Mutating a nanobody against 3-oxoacyl-[acyl-carrier-protein] reductase

The target, 3-oxoacyl-[acyl-carrier-protein] reductase from Pseudomonadota: MQDLKGKVVLITGASTGIGAAAARAFAAAGARVAVNYRSRKDEADQVVASIAAAGGEAKPFPADLTDTADADRMVRDVHAHFGRIDVLINNAGGMVRRSNVVDIDDELIDEVFKLNARSVIAVSRRVIPLMAPHGGSIINVTSQAARTGGGPGASLYAGCKGFVSTVTRTMAKELVPQKIRVNALAPGVIETPFHEGISSPDILQTFAKSIPMGRLGTADECVGALLFLASEAASGYVTGQVIEVNGGQIMP

The starting nanobody, numbered sequentially rather than by an antibody scheme: QVQLVETGGGSVQAGDSLTLSCAASERSLSFFAVGWYRQVPGKEREPVAALAGDIDITNYADSVEGRFTISRDNAKNTMYLRMSSLKPEDTAVYYCAALDYFYGDEPYRYWGQGTQVTVSS

Modelled complex:
Amino acid sequence: MQDLKGKVVLITGASTGIGAAAARAFAAAGARVAVNYRSRKDEADQVVASIAAAGGEAKPFPADLTDTADADRMVRDVHAHFGRIDVLINNAGGMVRRSNVVDIDDELIDEVFKLNARSVIAVSRRVIPLMAPHGGSIINVTSQAARTGGGPGASLYAGCKGFVSTVTRTMAKELVPQKIRVNALAPGVIETPFHEGISSPDILQTFAKSIPMGRLGTADECVGALLFLASEAASGYVTGQVIEVNGGQIMP
Amino acid sequence: QVQLVETGGGSVQAGDSLTLSCAASERSLSFFAVGWYRQVPGKEREPVAALAGDIDITNYADSVEGRFTISRDNAKNTMYLRMSSLKPEDTAVYYCAALDYFYGDEPYRYWGQGTQVTVSS
């Protein structure tokens, strides 16, 4: 992905998991990476340090994206530092807490929505004007749960990821005139690497029996789709699409 | 956070049956993938049986397949390991575990404190 050299990439929720793996991979491709985090400062600093040690460029940007004023400030700080934003990866999110529908309280509804759904709009609406003069790519991290409803107690999370998957299509259509492509990554269940080919009744390896590839994926295995969707050279005709990265667990 | 407490351990003779229980509190066990592990002194903890996946899939260690059965009762917030045809080599401390899994982030695993099973020849 040579066309990523010198591009500015903002990744939300980039201190761990897919976000951290993406930060390292974009930096290795020659991009300049803004690493957003909320509370895990040490992990975010380690991501940035590992990028610097490999000869790349990154900087951490704290923000709680459930606070739209803080999201606004974060986007201003990223733009002030790098001078542009070419790629936005809306990766911040999380389950918050599993709950049966009958037990969901109003506070949980608001918290899950603010974190997983509203944050995508809150960040994107500030990035779009900064990206529009030269075009760019927005990538939303959704989930296979958007299509399946997820595992037990995941109703709010899955619903919010359904929101993200649908909004990806709406944004894609809207932003064509501004030369901004909008796509999504839908990961399945992801973990740190484990021993391939060993049959075991470990909980995670038992989970993997439902996956045609017979294993969970890694955060690094999601990153190829992100690099592809960010590259105008590789994916300039791709917009409004959701890429499923799940070992074949679902095939919509 | 979920708290797990094992009960039902004890001393039995080879060929006997025993059922271990793992009661969960603070959160519903139905939200977790679950399993049983065991540890012989001086050895690493090893998996024995699991219920995992968005729809429960069972898996067993070769040494216990056909003899042990994992199950759970969501109404009682409890999972079980029914052990039959016990052998002296099944002697170990048995631990239950629950795993909270996510899409795009690392899972989090909770452990019970363990219960001793001793099988005499």
């Amino acid at each position: 992905m040579q066309d990523l050299k010198g591009k500015v990439v903002l990744i939300t929720g980039a201190s761990t998991g897919i976000g951290a793996a993406a930060a390292r991979a974009f930096a290795a491709a020659g991009a300049r990476v803004a690493v957003n985090y909320r509370s895990r400062k040490d992990e975010a600093d380690q991501v940035v340090a590992s990028i610097a040690a490999a000869g790349g460029e990154a900087k951490p940007f704290p923000a709680d994206l459930t606070d739209t004023a803080d999201a606004d400030r974060m986007v201003r700080d990223v733009h002030a530092h790098f001078g542009r934003i070419d790629v936005l990866i809306n990766n911040a999110g999380g389950m918050v807490r599993r709950s049966n529908v009958v037990d969901i309280d109003d506070e949980l509804i608001d918290e899950v929505f603010k974190l997983n759904a509203r944050s995508v709009i809150a960040v994107s609406r500030r990035v779009i004007p900064l990206m529009a003069p030269h075009g760019g790519s927005i990538i939303n991290v959704t989930s296979q749960a958007a299509r399946t409803g997820g595992g037990p107690g995941a109703s709010l999370y899955a619903g919010c990821k359904g929101f993200v998957s649908t909004v990806t299509r709406t944004m894609a259509k809207e932003l064509v005139p501004q030369k901004i492509r909008v796509n999504a990554l839908a990961p399945g269940v992801i973990e740190t690497p484990f021993h391939e080919g060993i049959s075991s009744p470990d909980i995670l390896q038992t989970f993997a029996k439902s996956i045609p590839m017979g294993r969970l994926g890694t955060a690094d295995e999601c990153v190829g789709a992100l690099l592809f969707l960010a590259s105008e050279a590789a994916s300039g005709y791709v917009t409004g699409q959701v890429i499923e990265v799940n070992g074949g667990q679902i095939m919509p | 956070q979920v708290q797990l407490v094992e009960t039902g351990g004890g001393s039995v003779q080879a060929g006997d049956s025993l059922t271990l229980s793992c009661a969960a509190s603070e959160r519903s066990l139905s939200f977790f993938a679950v399993g049983w592990y065991r540890q012989v002194p001086g050895k690493e903890r090893e998996p024995v049986a699991a219920l995992a996946g968005d729809i429960d899939i069972t898996n067993y260690a070769d040494s216990v397949e056909g003899r042990f059965t994992i199950s759970r009762d969501n109404a009682k917030n409890t999972m079980y390991l029914r052990m039959s045809s016990l052998k002296p080599e099944d002697t170990a401390v048995y631990y239950c575990a629950a795993l909270d899994y996510f899409y795009g982030d690392e899972p989090y695993r909770y452990w019970g404190q363990g219960t001793q099973v001793t099988v005499s020849s």

All structures and mutation effects here come from computation, and none has been measured in an experiment.

1. What does p.Asn59Ile do in the nanobody's CDR2? It scores below the parent sequence, which is kept. Asn59 rests against the target's Pro201, Thr206 and Lys209 and hydrogen bonds to Thr206. Isoleucine preserves the packing and reaches Gln205, but cannot form that bond, and other CDR2 contacts drop away. This suggests that a polar side chain suits the position better than extra hydrocarbon.

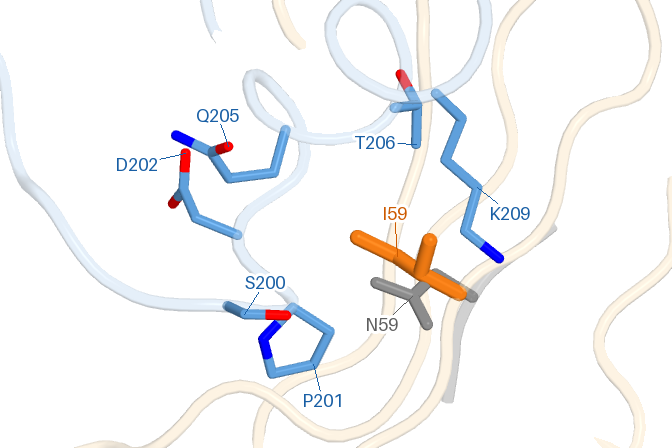
p.Asn59Ile near Pro201, Gln205, Thr206 and Lys209, with the old side chain gray, the new one orange and target residues blue. These views use one predicted model apiece and draw its polar contacts as dashes; some don't hold up in repeat predictions, and the text doesn't count them.

2. How does p.Ala33Trp + p.Phe102Ser + p.Asp105Glu compare? The combination scores above the parent sequence and replaces it. In CDR1, Ala33 only grazes the target's Ile203, whereas tryptophan lies against Val189, Ile203, Leu204 and Phe207. In CDR3, Ser102 gives up phenylalanine's packing on the target's Met95, and position 105 stays marginal with either acid. Covering a hydrophobic patch with a large ring is a plausible source of the gain, though no mutation here is tested alone.

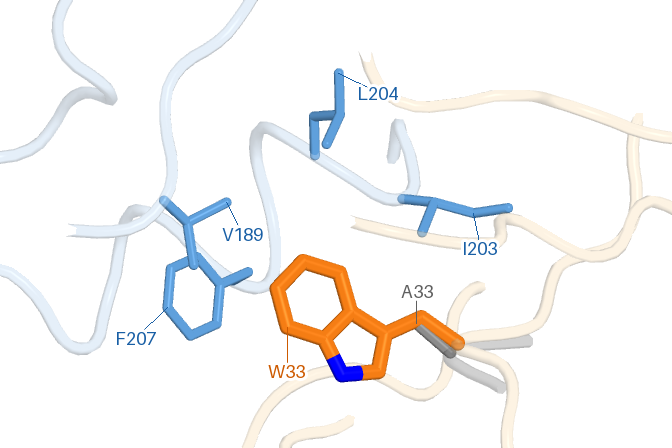
p.Ala33Trp with the target's Val189, Ile203, Leu204 and Phe207.

3. Can tyrosine stand in for a CDR3 arginine, as in p.Arg109Tyr? The variant scores below the parent sequence and is dropped. Arg109 forms a salt bridge with the target's Asp202. Tyrosine hydrogen bonds to the same aspartate and packs on Ile203, while the nanobody's Trp33 loses touch with Leu204. A neutral bond with added packing apparently does not make up for the charge pair.

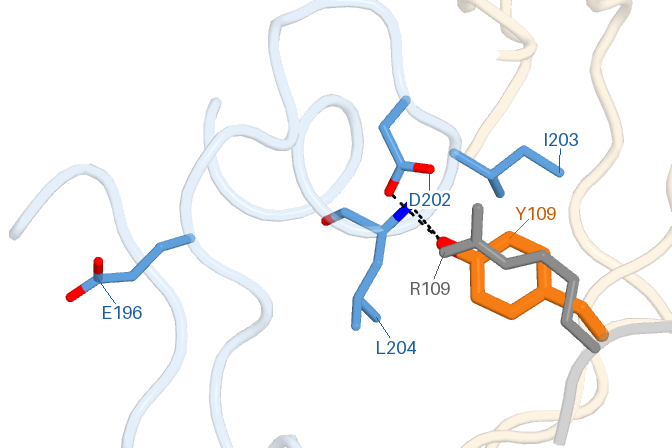
p.Arg109Tyr beside the target's Asp202, Ile203 and Leu204.

4. What follows from p.Phe31Ser + p.Ala52Phe + p.Tyr103Leu, one mutation in each CDR? This design scores far below the parent sequence, with no reliable placement on the target. In the parent, Phe31 covers target loop residues Arg98 to Asn100, Pro152 and Gly153, and Ala52 sits against the helix bearing Ile203, Thr206 and Phe207. Tyr103 packs among target residues including Ala145 and Tyr157 and hydrogen bonds to the Gly151 backbone. Losing either ring or crowding the helix could be responsible.

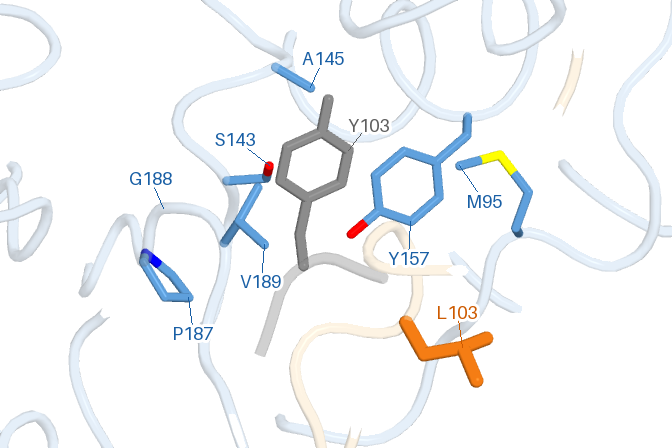
p.Tyr103Leu overlaid on the parent's pose, near the target's Met95, Ala145, Tyr157 and Val189.

5. Where does p.Ile57Leu + p.Leu99Asn + p.Asp100Ile land? Far below the parent sequence is where it scores, and its position on the target is unresolved. In the parent, Ile57 of CDR2 meets the target's Thr206 and Ser210, while in CDR3 Leu99 packs on Ile203 and Leu204 and Asp100 pairs with Arg98. The mutations reshape one side chain, put an amide against hydrophobic residues and remove a charge, but their costs cannot be separated.

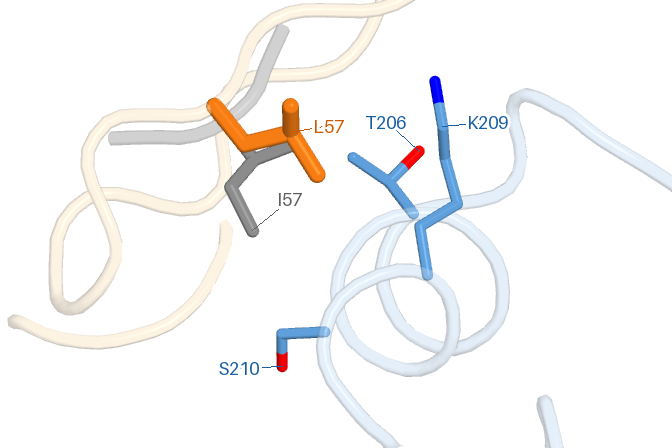
p.Ile57Leu superimposed on the parent's pose, with the target's Thr206, Lys209 and Ser210.

6. What is the effect of p.Glu106Pro in CDR3? It scores below the parent sequence, which stays. Both side chains pack on the target's Thr192, so the local contact explains little. Farther away, the nanobody's Ala52 and Ile57 lose contact with Thr206 and Ser210, respectively. Proline restricts the backbone and may alter how the whole nanobody sits.

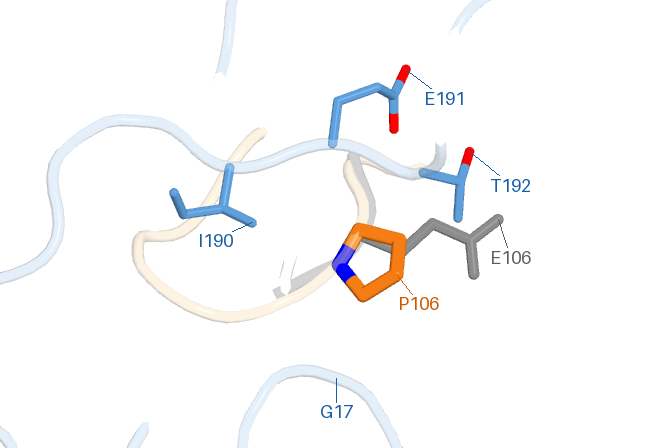
p.Glu106Pro near the target's Ile190, Glu191 and Thr192.

7. How does the design respond to p.Ala52Gln + p.Ala97Asp + p.Gly104Tyr? It scores far below the parent sequence and yields no dependable complex. Each mutation enlarges a small residue: Ala52 lies against the target helix, Ala97 brushes Ile203, and Gly104 skims Ile18, Pro187, Ile190 and their neighbors. Crowding is a reasonable guess, as is a charge placed beside a hydrophobic residue, but neither is isolated.

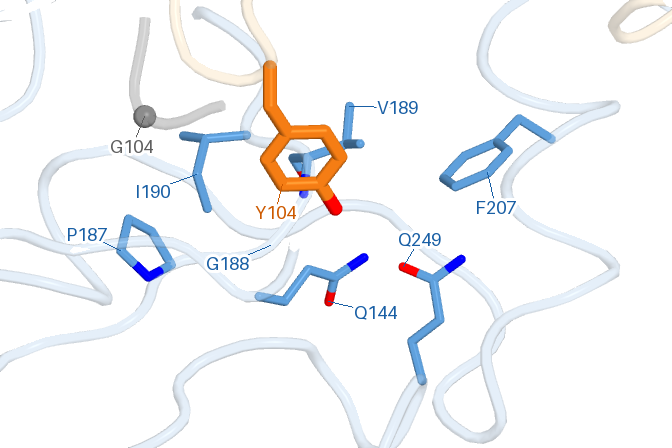
p.Gly104Tyr laid onto the parent's pose, among the target's Pro187, Gly188, Val189 and Ile190.

8. Does p.Val34Met in CDR1 make a difference? It scores about level with the parent sequence and is not adopted. Valine and methionine both make only glancing contact with the target's Ile203, so swapping these hydrophobic side chains seems to leave the interface much as it was.

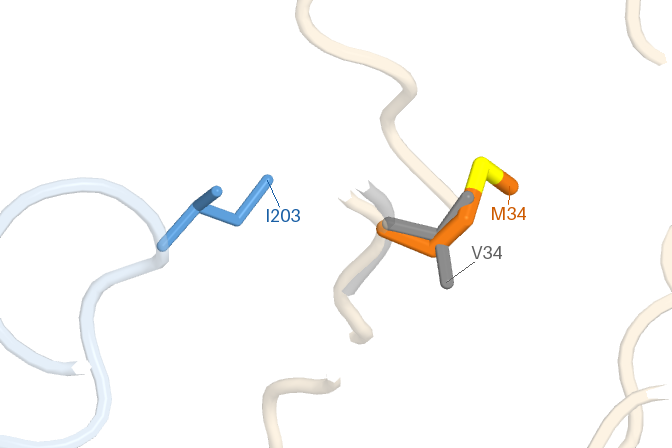
p.Val34Met and the target's Ile203.

9. What comes of p.Gly35Ser + p.Ala50Leu + p.Gly104Leu? The result scores far below the parent sequence, and no trustworthy pose emerges. In the parent, Gly35 of CDR1 just reaches the target's Ile203, Ala50 of CDR2 packs on Ile203 and Thr206, and Gly104 lies near Ile18 and Pro187. As in round 7, small residues grow together, so lack of room is plausible, though the responsible position is unknown.

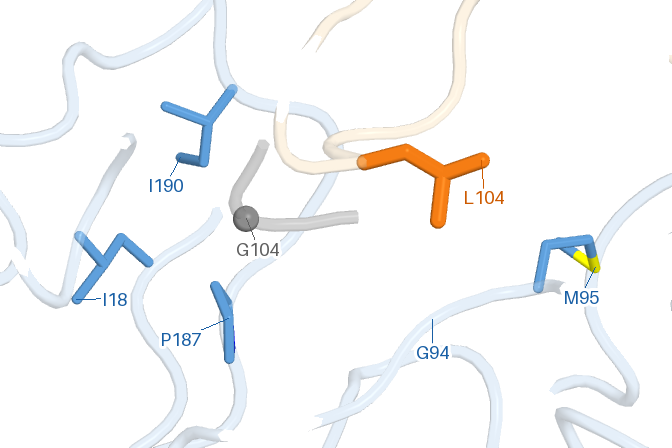
p.Gly104Leu placed on the parent's pose, near the target's Ile18, Met95, Pro187 and Ile190.

10. Does p.Tyr108Lys in CDR3 matter? It scores far below the parent sequence, although neither residue touches the target consistently. Elsewhere, the nanobody's Trp33 loses its packing on the target's Ile203, Tyr37 loses its bond to that residue's backbone, and framework Arg45 gains backbone bonds to Gly197 and Ser199. The cause looks indirect: the tyrosine may support the shape of CDR3 and thereby the fit of the whole nanobody.

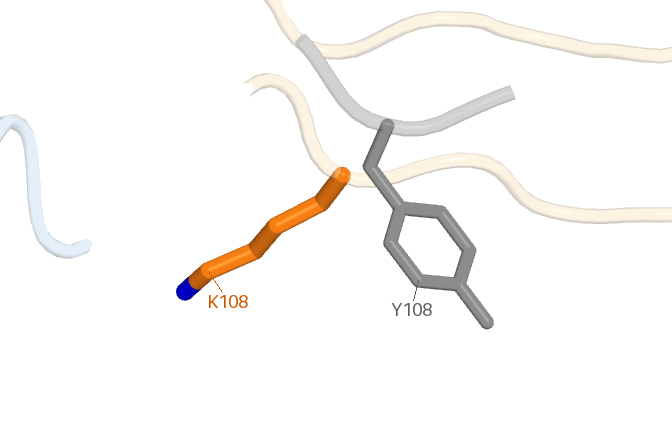
p.Tyr108Lys, with no target residue near enough to be drawn.

11. How does p.Asn59Asp fare? It scores above the parent sequence and becomes the new parent. Since round 2, Asn59 has only packed on the target's Pro201 and Thr206. Aspartate keeps those contacts, hydrogen bonds to Ser200 and forms a salt bridge with Lys209, although the nanobody's Asp100 loses its bridge to Arg98. Together with round 1, this points to a site that rewards polar partners, especially a negative charge facing the lysine.

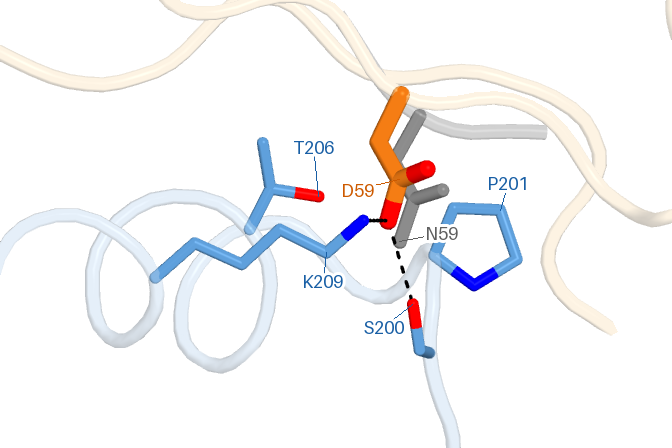
p.Asn59Asp with the target's Ser200, Pro201, Thr206 and Lys209.

12. What does one added methyl group do in p.Gly104Ala? The variant scores below the parent sequence, so glycine remains. Gly104 now just brushes the target's Ile18, and alanine makes no lasting contact. The nanobody's neighboring Tyr103 also loses its packing on Tyr157. CDR3 may depend on glycine's flexibility or small size here, which would also be consistent with rounds 7 and 9.

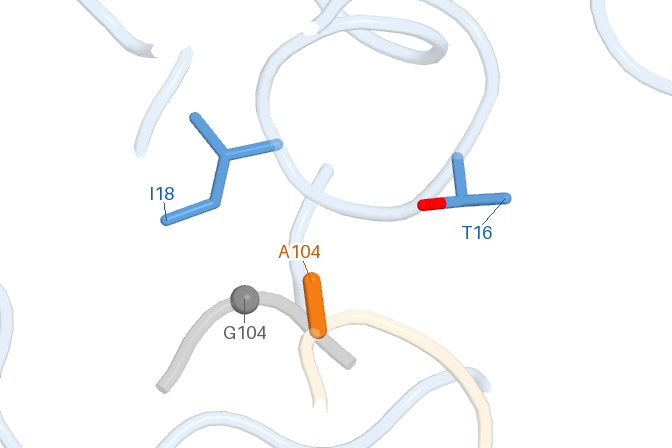
p.Gly104Ala near the target's Thr16 and Ile18.

13. What happens with p.Phe31Leu in CDR1? Leucine scores below the parent sequence and is set aside. It retains the target's Arg98 and Ser99 but no longer reaches Asn100, Pro152 or Gly153. The nanobody's Asp100 regains its salt bridge with Arg98, yet that seems too little to replace a flat ring spanning both target loops.

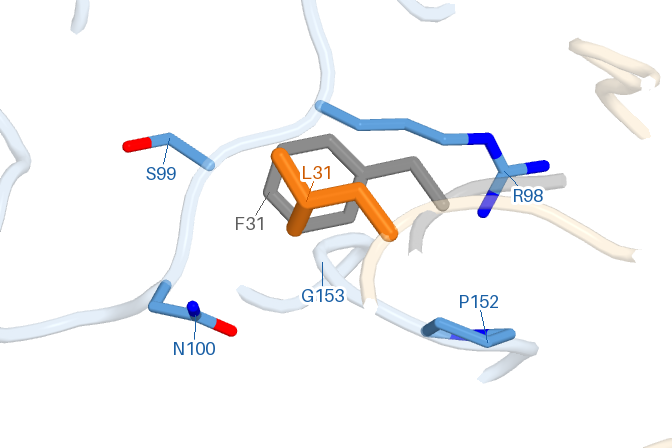
p.Phe31Leu against the target's Arg98, Ser99, Asn100, Pro152 and Gly153.

14. And p.Phe31Trp, at the same position? This too scores below the parent sequence, leaving phenylalanine in place. Tryptophan touches the same target residues, so the contacts do not account for the drop. With both leucine and tryptophan doing worse, phenylalanine's particular size and shape may be what fits.

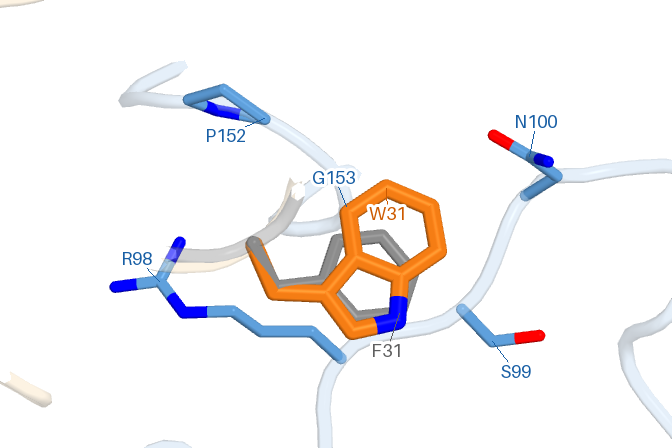
p.Phe31Trp beside the target's Arg98, Ser99, Asn100, Pro152 and Gly153.

15. What results from p.Trp33Met + p.Ala52Arg + p.Arg109Asn? The design scores far below the parent sequence and cannot be placed with confidence. It removes the ring covering the target's Val189, Ile203, Leu204 and Phe207, puts a long charged side chain against the helix, and gives up the charge that pairs with Asp202. Any of these could contribute.

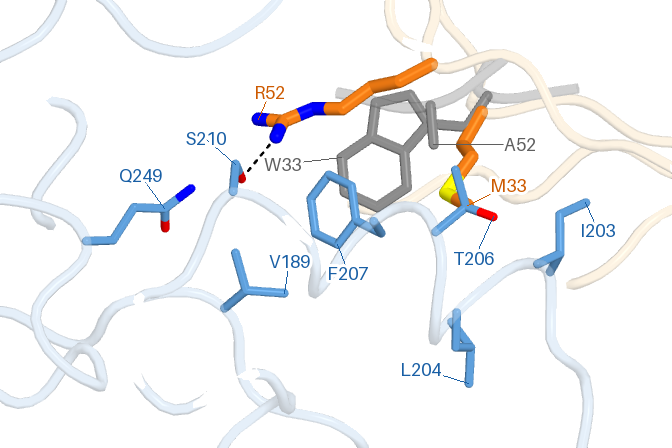
p.Trp33Met and p.Ala52Arg near the target's Val189, Ile203, Leu204, Thr206 and Phe207.

The best design is the one from round 11, carrying p.Ala33Trp + p.Asn59Asp + p.Phe102Ser + p.Asp105Glu. It scores far above the starting nanobody, and its predicted interface is moderately confident.

Its sequence: QVQLVETGGGSVQAGDSLTLSCAASERSLSFFWVGWYRQVPGKEREPVAALAGDIDITDYADSVEGRFTISRDNAKNTMYLRMSSLKPEDTAVYYCAALDYSYGEEPYRYWGQGTQVTVSS

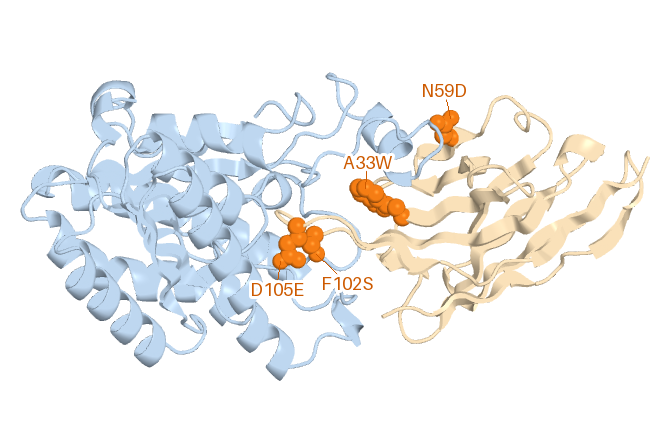
The whole final complex, with the target pale blue, the nanobody pale orange and side chains that differ from the start as orange spheres.

The predictions favor a binder that covers the target's Ile203, Leu204 and Phe207 with hydrophobic side chains, here Trp33 and Leu99, and pairs charges on either side, Asp59 with the target's Lys209 and Arg109 with its Asp202. Framework Tyr37 adds hydrogen bonds to Asp202 and the Ile203 backbone. Phenylalanine is the preferred residue tried at nanobody position 31, across the target's Arg98 and Pro152 loops, while Tyr103 packs near Ala145 and Tyr157. Small residues at nanobody positions 50 and 52 appear to suit the helix, though these were enlarged only alongside other mutations. The predictions disfavor isoleucine at 59, trading away the charge at 109, proline at 106, and replacing Gly104 or Tyr108, which seem to matter despite making little or no contact with the target.